# Nanobody variants against a DUF1330 domain-containing protein

The target is a DUF1330 domain-containing protein from Pseudomonadota.

Target sequence: MAAYVIGALTVHHTDWQQEYGAKMPALIQKHGGKLLARAPAGQLEGEALLHGLTVMIEFPTQAQAQAWHADPEHLPLRKLRQGGSHMDMMLVDGL

Starting nanobody, numbered sequentially along the chain: EVQLLESGGGEVQPGGSLRLSCAASGFTIRYNIMSWYRQAPGKQREWVSTIDRADRTWYAESVKGRFTISRDNAKNTLYLQMSSLRAEDTAVYYCAKLDPNATNPYLDSMSWGQGTLVTVKP

Structure prediction before any mutation:
Amino acid sequence: MAAYVIGALTVHHTDWQQEYGAKMPALIQKHGGKLLARAPAGQLEGEALLHGLTVMIEFPTQAQAQAWHADPEHLPLRKLRQGGSHMDMMLVDGL
Amino acid sequence: EVQLLESGGGEVQPGGSLRLSCAASGFTIRYNIMSWYRQAPGKQREWVSTIDRADRTWYAESVKGRFTISRDNAKNTLYLQMSSLRAEDTAVYYCAKLDPNATNPYLDSMSWGQGTLVTVKP
């Protein structure tokens, strides 16, 4: 069962992105993940739940998504990202 | 073409107020992440405030409680209401639009205005 990390990212400034972009792809790949989308979401119906850039990352299993998020290597990258952005992040099981 | 034109800068006494405006053309501010930055003489440009597509707002700690970012979607205009101004708020203030990078999703860029000068007298 695939699992999906879905987030809403509001970028405040970009100073953090060079280092983050140099390191985060490898950390996602370490846990078998794949970045599927990073774009503003279009609203089709109802009230919008995702207000920034919608981020979608696919993992082969929920356990791998949780391991990615909990990886000690993620902590310095999370702090870097949080220094220049706001992110709401959720995990959703696939069918 | 994206264009951002700031106005409303000027001289003000400490404790005073100003409202900055940023008239946007070439895109619709309603659907974009918009920010204010400032650059004091001899310093690097620093982030001041951001508003997202749902009008959620964030502020640098140095301005929180004193500045308010807002927008008027009908006028395609971004605002920064500044109050309780201090000498350290003296800077050129820039309006910025986030430009997400579709080719490299980790390296966004910004579209900038030319800036408006705010001077808070010592």

Every structure and outcome here comes from computational prediction, with no affinity measured.

## CDR3 at the target helix and CDR2 near target His51

The first mutant, Y106G, is predicted to weaken binding greatly, so the starting design remains the incumbent, or best design so far. Tyr106 in CDR3 lies against the target's helical residues Tyr20, Gly21, Met24 and Pro25, plus Leu35 on a strand. With glycine, the nanobody cannot be placed reliably, which suggests that the ring anchors it on this largely nonpolar patch.

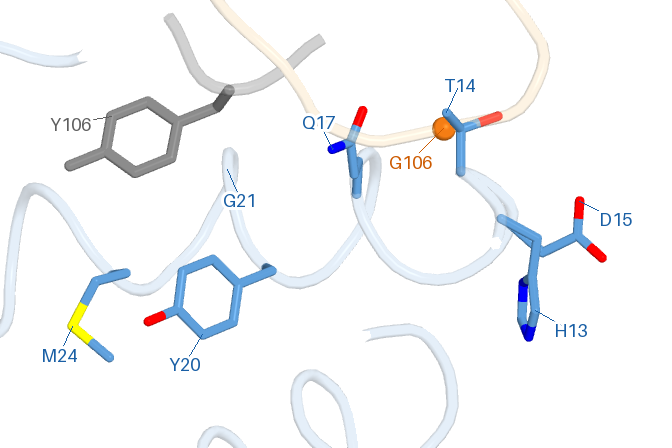
Y106G laid onto the earlier pose near target Tyr20, Gly21 and Met24, with the old side chain gray, the new residue orange and the target blue. In every panel, a dashed line is a polar contact in that particular model; some don't hold up in repeat predictions, and the text doesn't count them.

R53S, in CDR2, is predicted to strengthen binding and becomes the incumbent. Arginine rests against target His51 and hydrogen-bonds to the backbone of Ala41, whereas serine bonds directly to His51. Either that bond or the removal of a long, charged side chain could account for the gain.

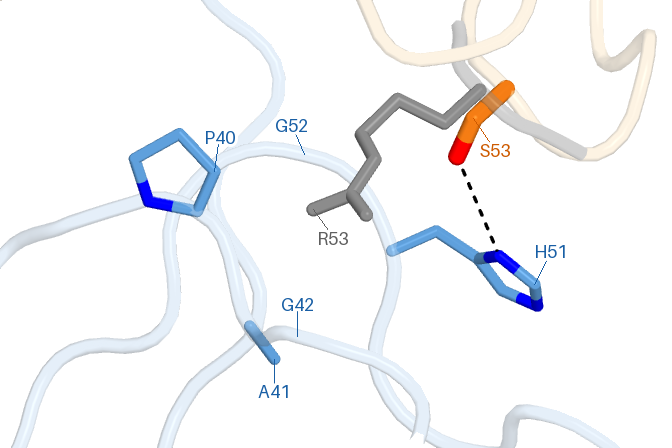
R53S beside target Ala41, His51 and Gly52.

Combining A54H, W58L and D108T weakens predicted binding sharply. In CDR2, His54 leaves target His51 for Gln43 and Ala48, while Leu58 keeps target Thr10 but loses the tryptophan's contacts with His12 and His86. In CDR3, Thr108 offers target Arg38 a hydrogen bond where aspartate makes a salt bridge. The pose also shifts, and no single swap can take the blame.

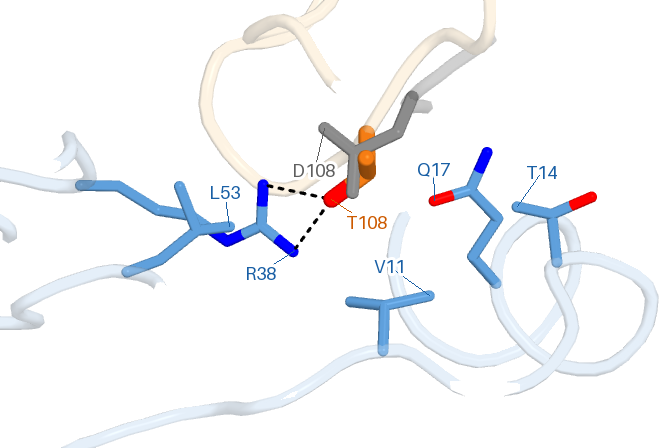
D108T with target Val11, Gln17 and Arg38.

W58Y leaves predicted binding about the same, and the incumbent keeps Trp58. Tyrosine covers the same target residues, Thr10, His12 and His86, so a different aromatic ring seems able to do the job. Nearby, binder Ser53 moves its hydrogen bond from target His51 to the backbone of Gly52.

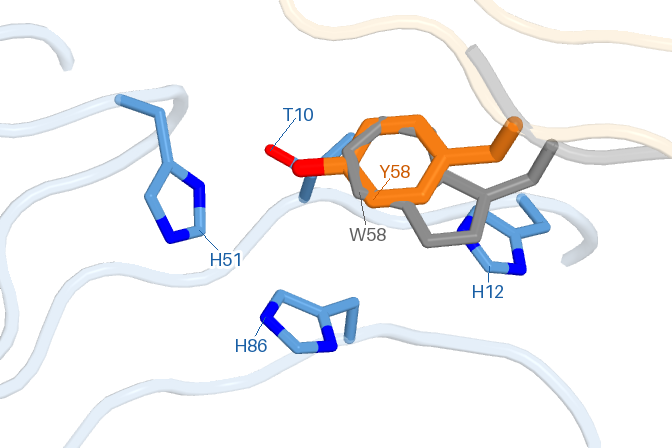
W58Y against target Thr10, His12 and His86.

The mutant carrying S53Y, R56S and D108N is predicted to weaken binding. Tyr53 exchanges the bond to target His51 for contacts with Ala41, Ala48 and Leu50. Ser56 in CDR2 gives up the salt bridge to target Asp88, and Asn108 gives up the one to target Arg38, although it hydrogen-bonds to that arginine and to Gln17. Lost charge pairing is a plausible cause, but the swaps are not separated.

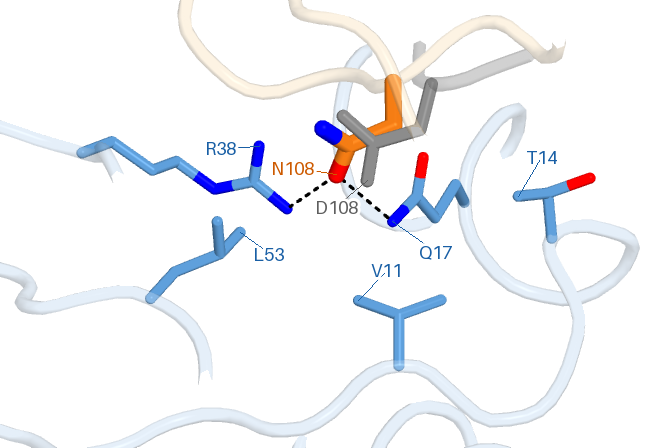
D108N near target Gln17 and Arg38.

## Around target Gln17, Val11 and Thr10

With L107Y, predicted binding hardly changes, so Leu107 stays. This CDR3 leucine touches Gln17 and Gln18 on the target helix. Tyrosine keeps both and adds hydrogen bonds to the backbone of target Gly21 and Ala22. Those bonds may do little more than replace ones to water.

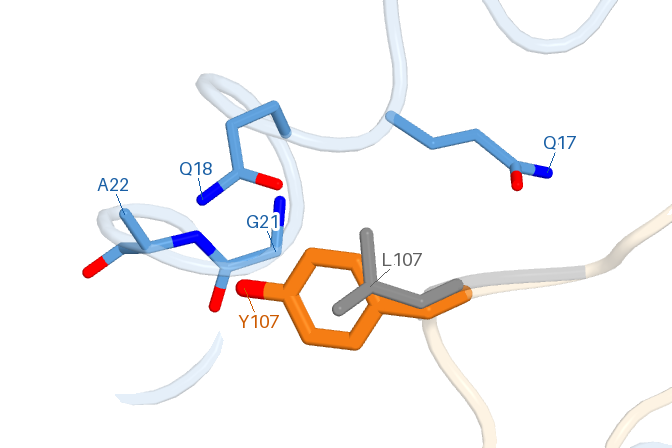
L107Y alongside target Gln17, Gln18, Gly21 and Ala22.

Together, S53Y, A54S and D108T are predicted to weaken binding severely. Tyr53 spreads over target Leu50, His51 and Gly52, and Ser54 adds a hydrogen bond to His51. Thr108 again lacks the salt bridge to target Arg38, and elsewhere in CDR3, Pro100 loses target Leu53 and Tyr106 loses target Tyr20. The added CDR2 contacts may be outweighed by a less well seated CDR3.

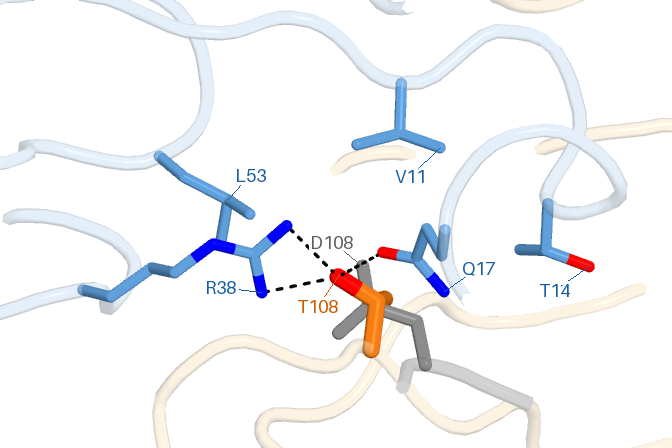
D108T among target Gln17, Arg38 and Leu53.

Much weaker binding is also predicted for I33L, W58A and D108L in combination. Leu33 in CDR1 trades target Thr10 for Leu53, and Ala58 retains none of the tryptophan's steady contacts. Leu108 meets target Val11 and Leu53 but cannot pair with the charge of Arg38. The pose shifts, perhaps because CDR2 and CDR3 lose support at once.

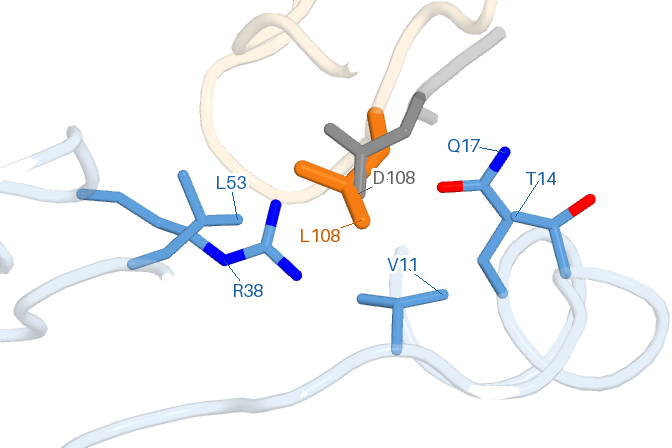
D108L with target Val11, Gln17, Arg38 and Leu53.

L98N is predicted to weaken binding and is set aside. Leu98 in CDR3 sits against Val11 on a target strand, which asparagine only grazes. The two side chains are similar in size, so the likely problem is a polar amide facing a nonpolar neighbour.

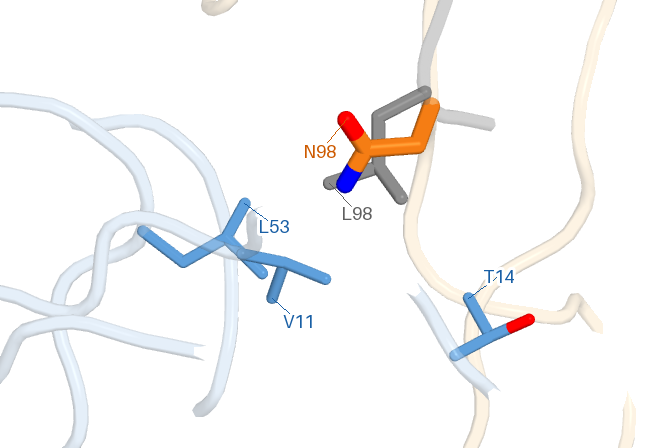
L98N near target Val11, Thr14 and Leu53.

D52N strengthens predicted binding and joins Ser53 in the incumbent. Aspartate and asparagine at this CDR2 position both touch and hydrogen-bond to target Thr10, so the direct contacts do not explain the gain. Elsewhere, binder Arg56 gains a hydrogen bond to target His86, while binder Trp47 loses one to the backbone of target His12. Removing a negative charge might leave Arg56 freer to engage the target.

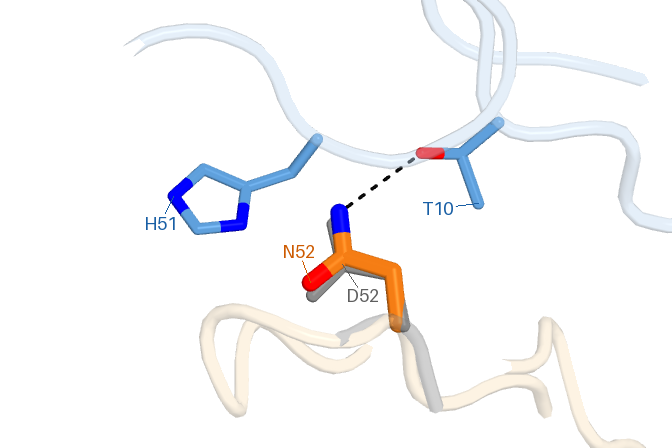
D52N beside target Thr10 and His51.

## The target strands and neighbouring loops

A large loss of binding is predicted when P100I, P105E and D108L enter CDR3 together. Ile100 keeps target Leu53 and adds Ala39 and Pro40. Glu105 retains the backbone hydrogen bond to target Arg38 but loses proline's packing against Leu35 and Arg38. Leu108 forfeits the salt bridge, and binder Tyr106 slips off target Tyr20 and Met24. Replacing both prolines could also loosen the loop, though the individual costs are unknown.

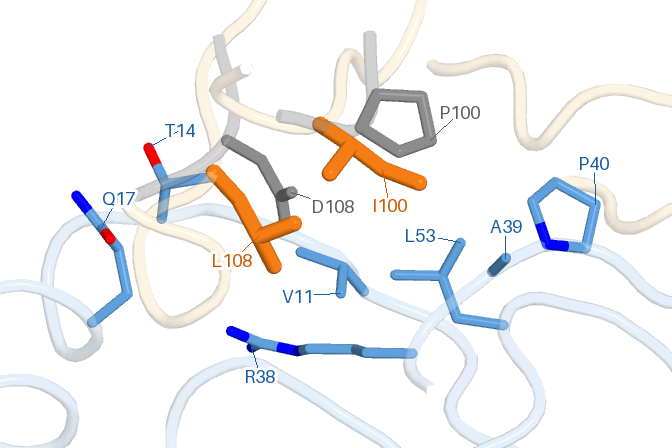
D108L and P100I with target Gln17, Arg38, Pro40 and Leu53.

S53G makes no appreciable difference to predicted binding, so the incumbent keeps serine. Glycine only brushes target His51, but the backbone of binder Ala54 now hydrogen-bonds to that histidine. The serine hydroxyl thus looks dispensable, and the gain from R53S may owe more to removing arginine.

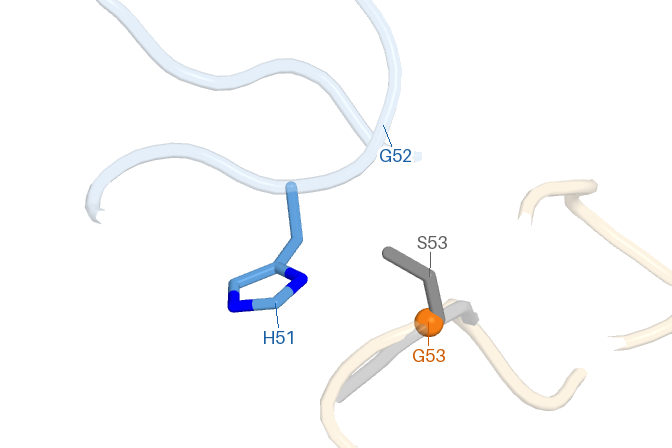
S53G next to target His51 and Gly52.

R56Q, L98I and P100F are jointly predicted to weaken binding. Gln56 loses the salt bridge to target Asp88 and the hydrogen bond to His86. Ile98 still meets target Val11, and Phe100 holds target Leu53 while adding Pro40, but binder Tyr106 loses target Met24 and Leu35. Either the missing arginine or a disturbed CDR3 could be responsible.

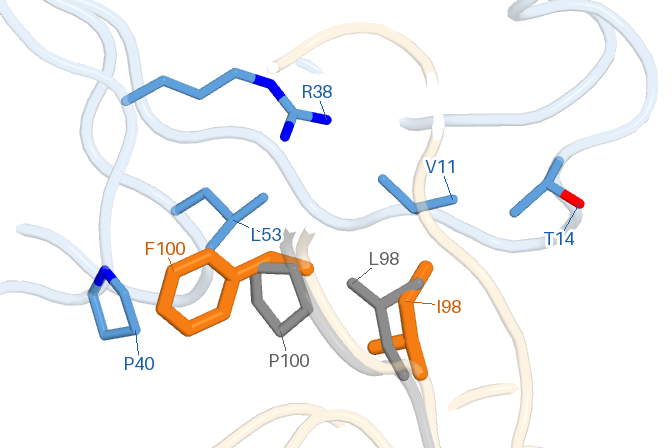
L98I and P100F near target Val11, Pro40 and Leu53.

The framework swap T50L is predicted to weaken binding greatly. Thr50 fits against target His12, whereas leucine loses that contact and only skims Thr10. The pose shifts, taking binder Trp47 off target His13 and breaking the bond from binder Asn52 to target Thr10. There is probably too little room here for the larger side chain.

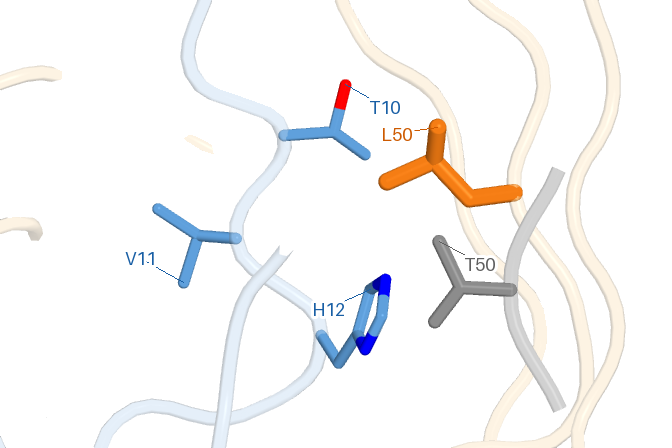
T50L beside target Thr10, Val11 and His12.

## CDR3 between target Arg38 and the helix

Predicted binding weakens with D108E. Glutamate preserves both the salt bridge to target Arg38 and the hydrogen bonding to Gln17, but it leans on Leu53 instead of Gln17. Binder Pro100 and Pro105 lose their packing against target Leu53 and Arg38, respectively. Charge alone appears insufficient, since the extra methylene seems to disturb the surrounding loop.

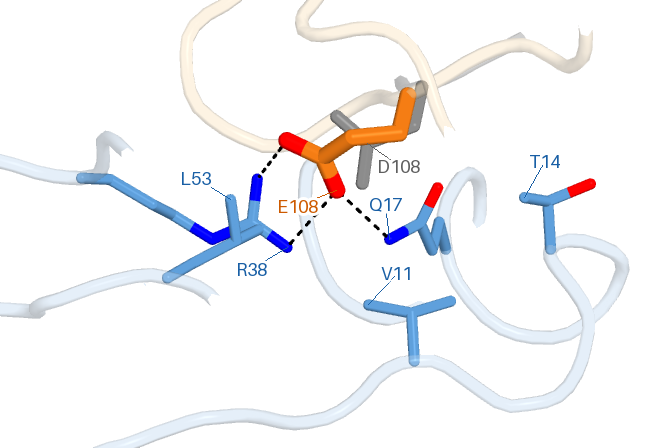
D108E among target Gln17, Arg38 and Leu53.

The mutant with W58Q, L107Q and D108Q is predicted to bind far more weakly. It removes the ring covering target Thr10, His12 and His86, the charge paired with target Arg38, and a leucine that in this incumbent only grazes target Gln17. No reliable pose emerges, so the glutamines' contacts cannot be described.

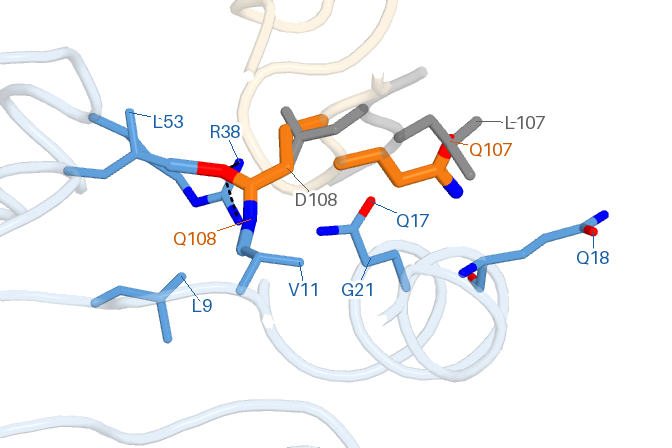
D108Q and L107Q with target Gln17, Gln18 and Arg38.

S53G, T103S and Y106W together are predicted to strengthen binding, and all three pass into the incumbent. Gly53 gives up the side-chain bond to target His51, and position 103 in CDR3 makes no lasting target contact with either residue. Trp106 keeps all of tyrosine's partners and also reaches target Ile28, while binder Leu98 gains target Leu53. Since S53G alone is neutral, wider coverage of the nonpolar patch by tryptophan is the likeliest explanation, although no mutant isolates it.

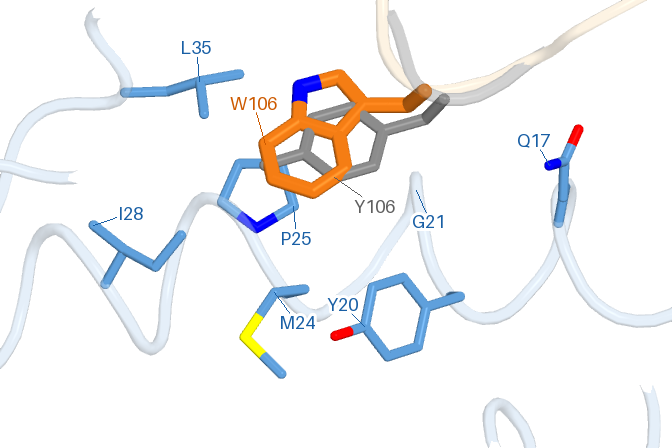
Y106W against target Tyr20, Met24, Pro25, Ile28 and Leu35.

P105D, W106Y and M110I, all in CDR3, are predicted to weaken binding, so the incumbent stands. Asp105 loses proline's contact with target Leu35 and the backbone bond to Arg38. Tyr106 touches target Arg38 but misses Met24 and Ile28. Ile110 settles against target Thr14, which methionine only brushes. The result fits a preference for tryptophan at 106, but losing Pro105 could matter as much.

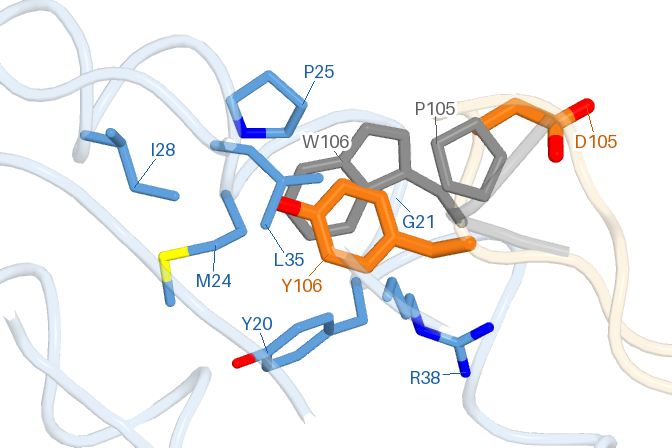
W106Y and P105D near target Gly21, Met24, Ile28, Leu35 and Arg38.

## The interface as a whole

The best design carries D52N, R53G, T103S and Y106W relative to the start, and is predicted to bind far more strongly than the starting nanobody.

Its sequence is: EVQLLESGGGEVQPGGSLRLSCAASGFTIRYNIMSWYRQAPGKQREWVSTINGADRTWYAESVKGRFTISRDNAKNTLYLQMSSLRAEDTAVYYCAKLDPNASNPWLDSMSWGQGTLVTVKP

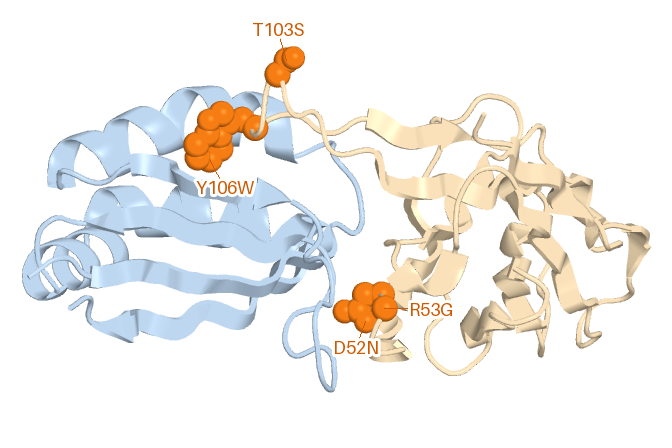
The final complex, with the target pale blue, the binder pale orange and the side chains that differ from the start as orange spheres.

In CDR3, the predictions favor a large aromatic at 106 to cover the target helix and Leu35, with tryptophan in the best design. They also favor aspartate at 108, where it engages target Gln17 and Arg38. Every mutant replacing it fares worse, though only glutamate is tested alone. A nonpolar residue at 98 suits target Val11. Pro100 and Pro105 look worth keeping, on the weaker evidence of combined swaps, while 107 accepts either leucine or tyrosine.

In CDR2, the predictions favor asparagine over aspartate at 52 beside target Thr10, a small serine or glycine at 53, and tryptophan or tyrosine at 58 over target Thr10, His12 and His86. Combined swaps also suggest keeping Arg56 opposite target Asp88. In the framework, compact Thr50 suits the space by target His12.

The changes to avoid, by these predictions, are stripping the ring from 106, lengthening or neutralizing Asp108, making 98 polar and adding bulk at 50.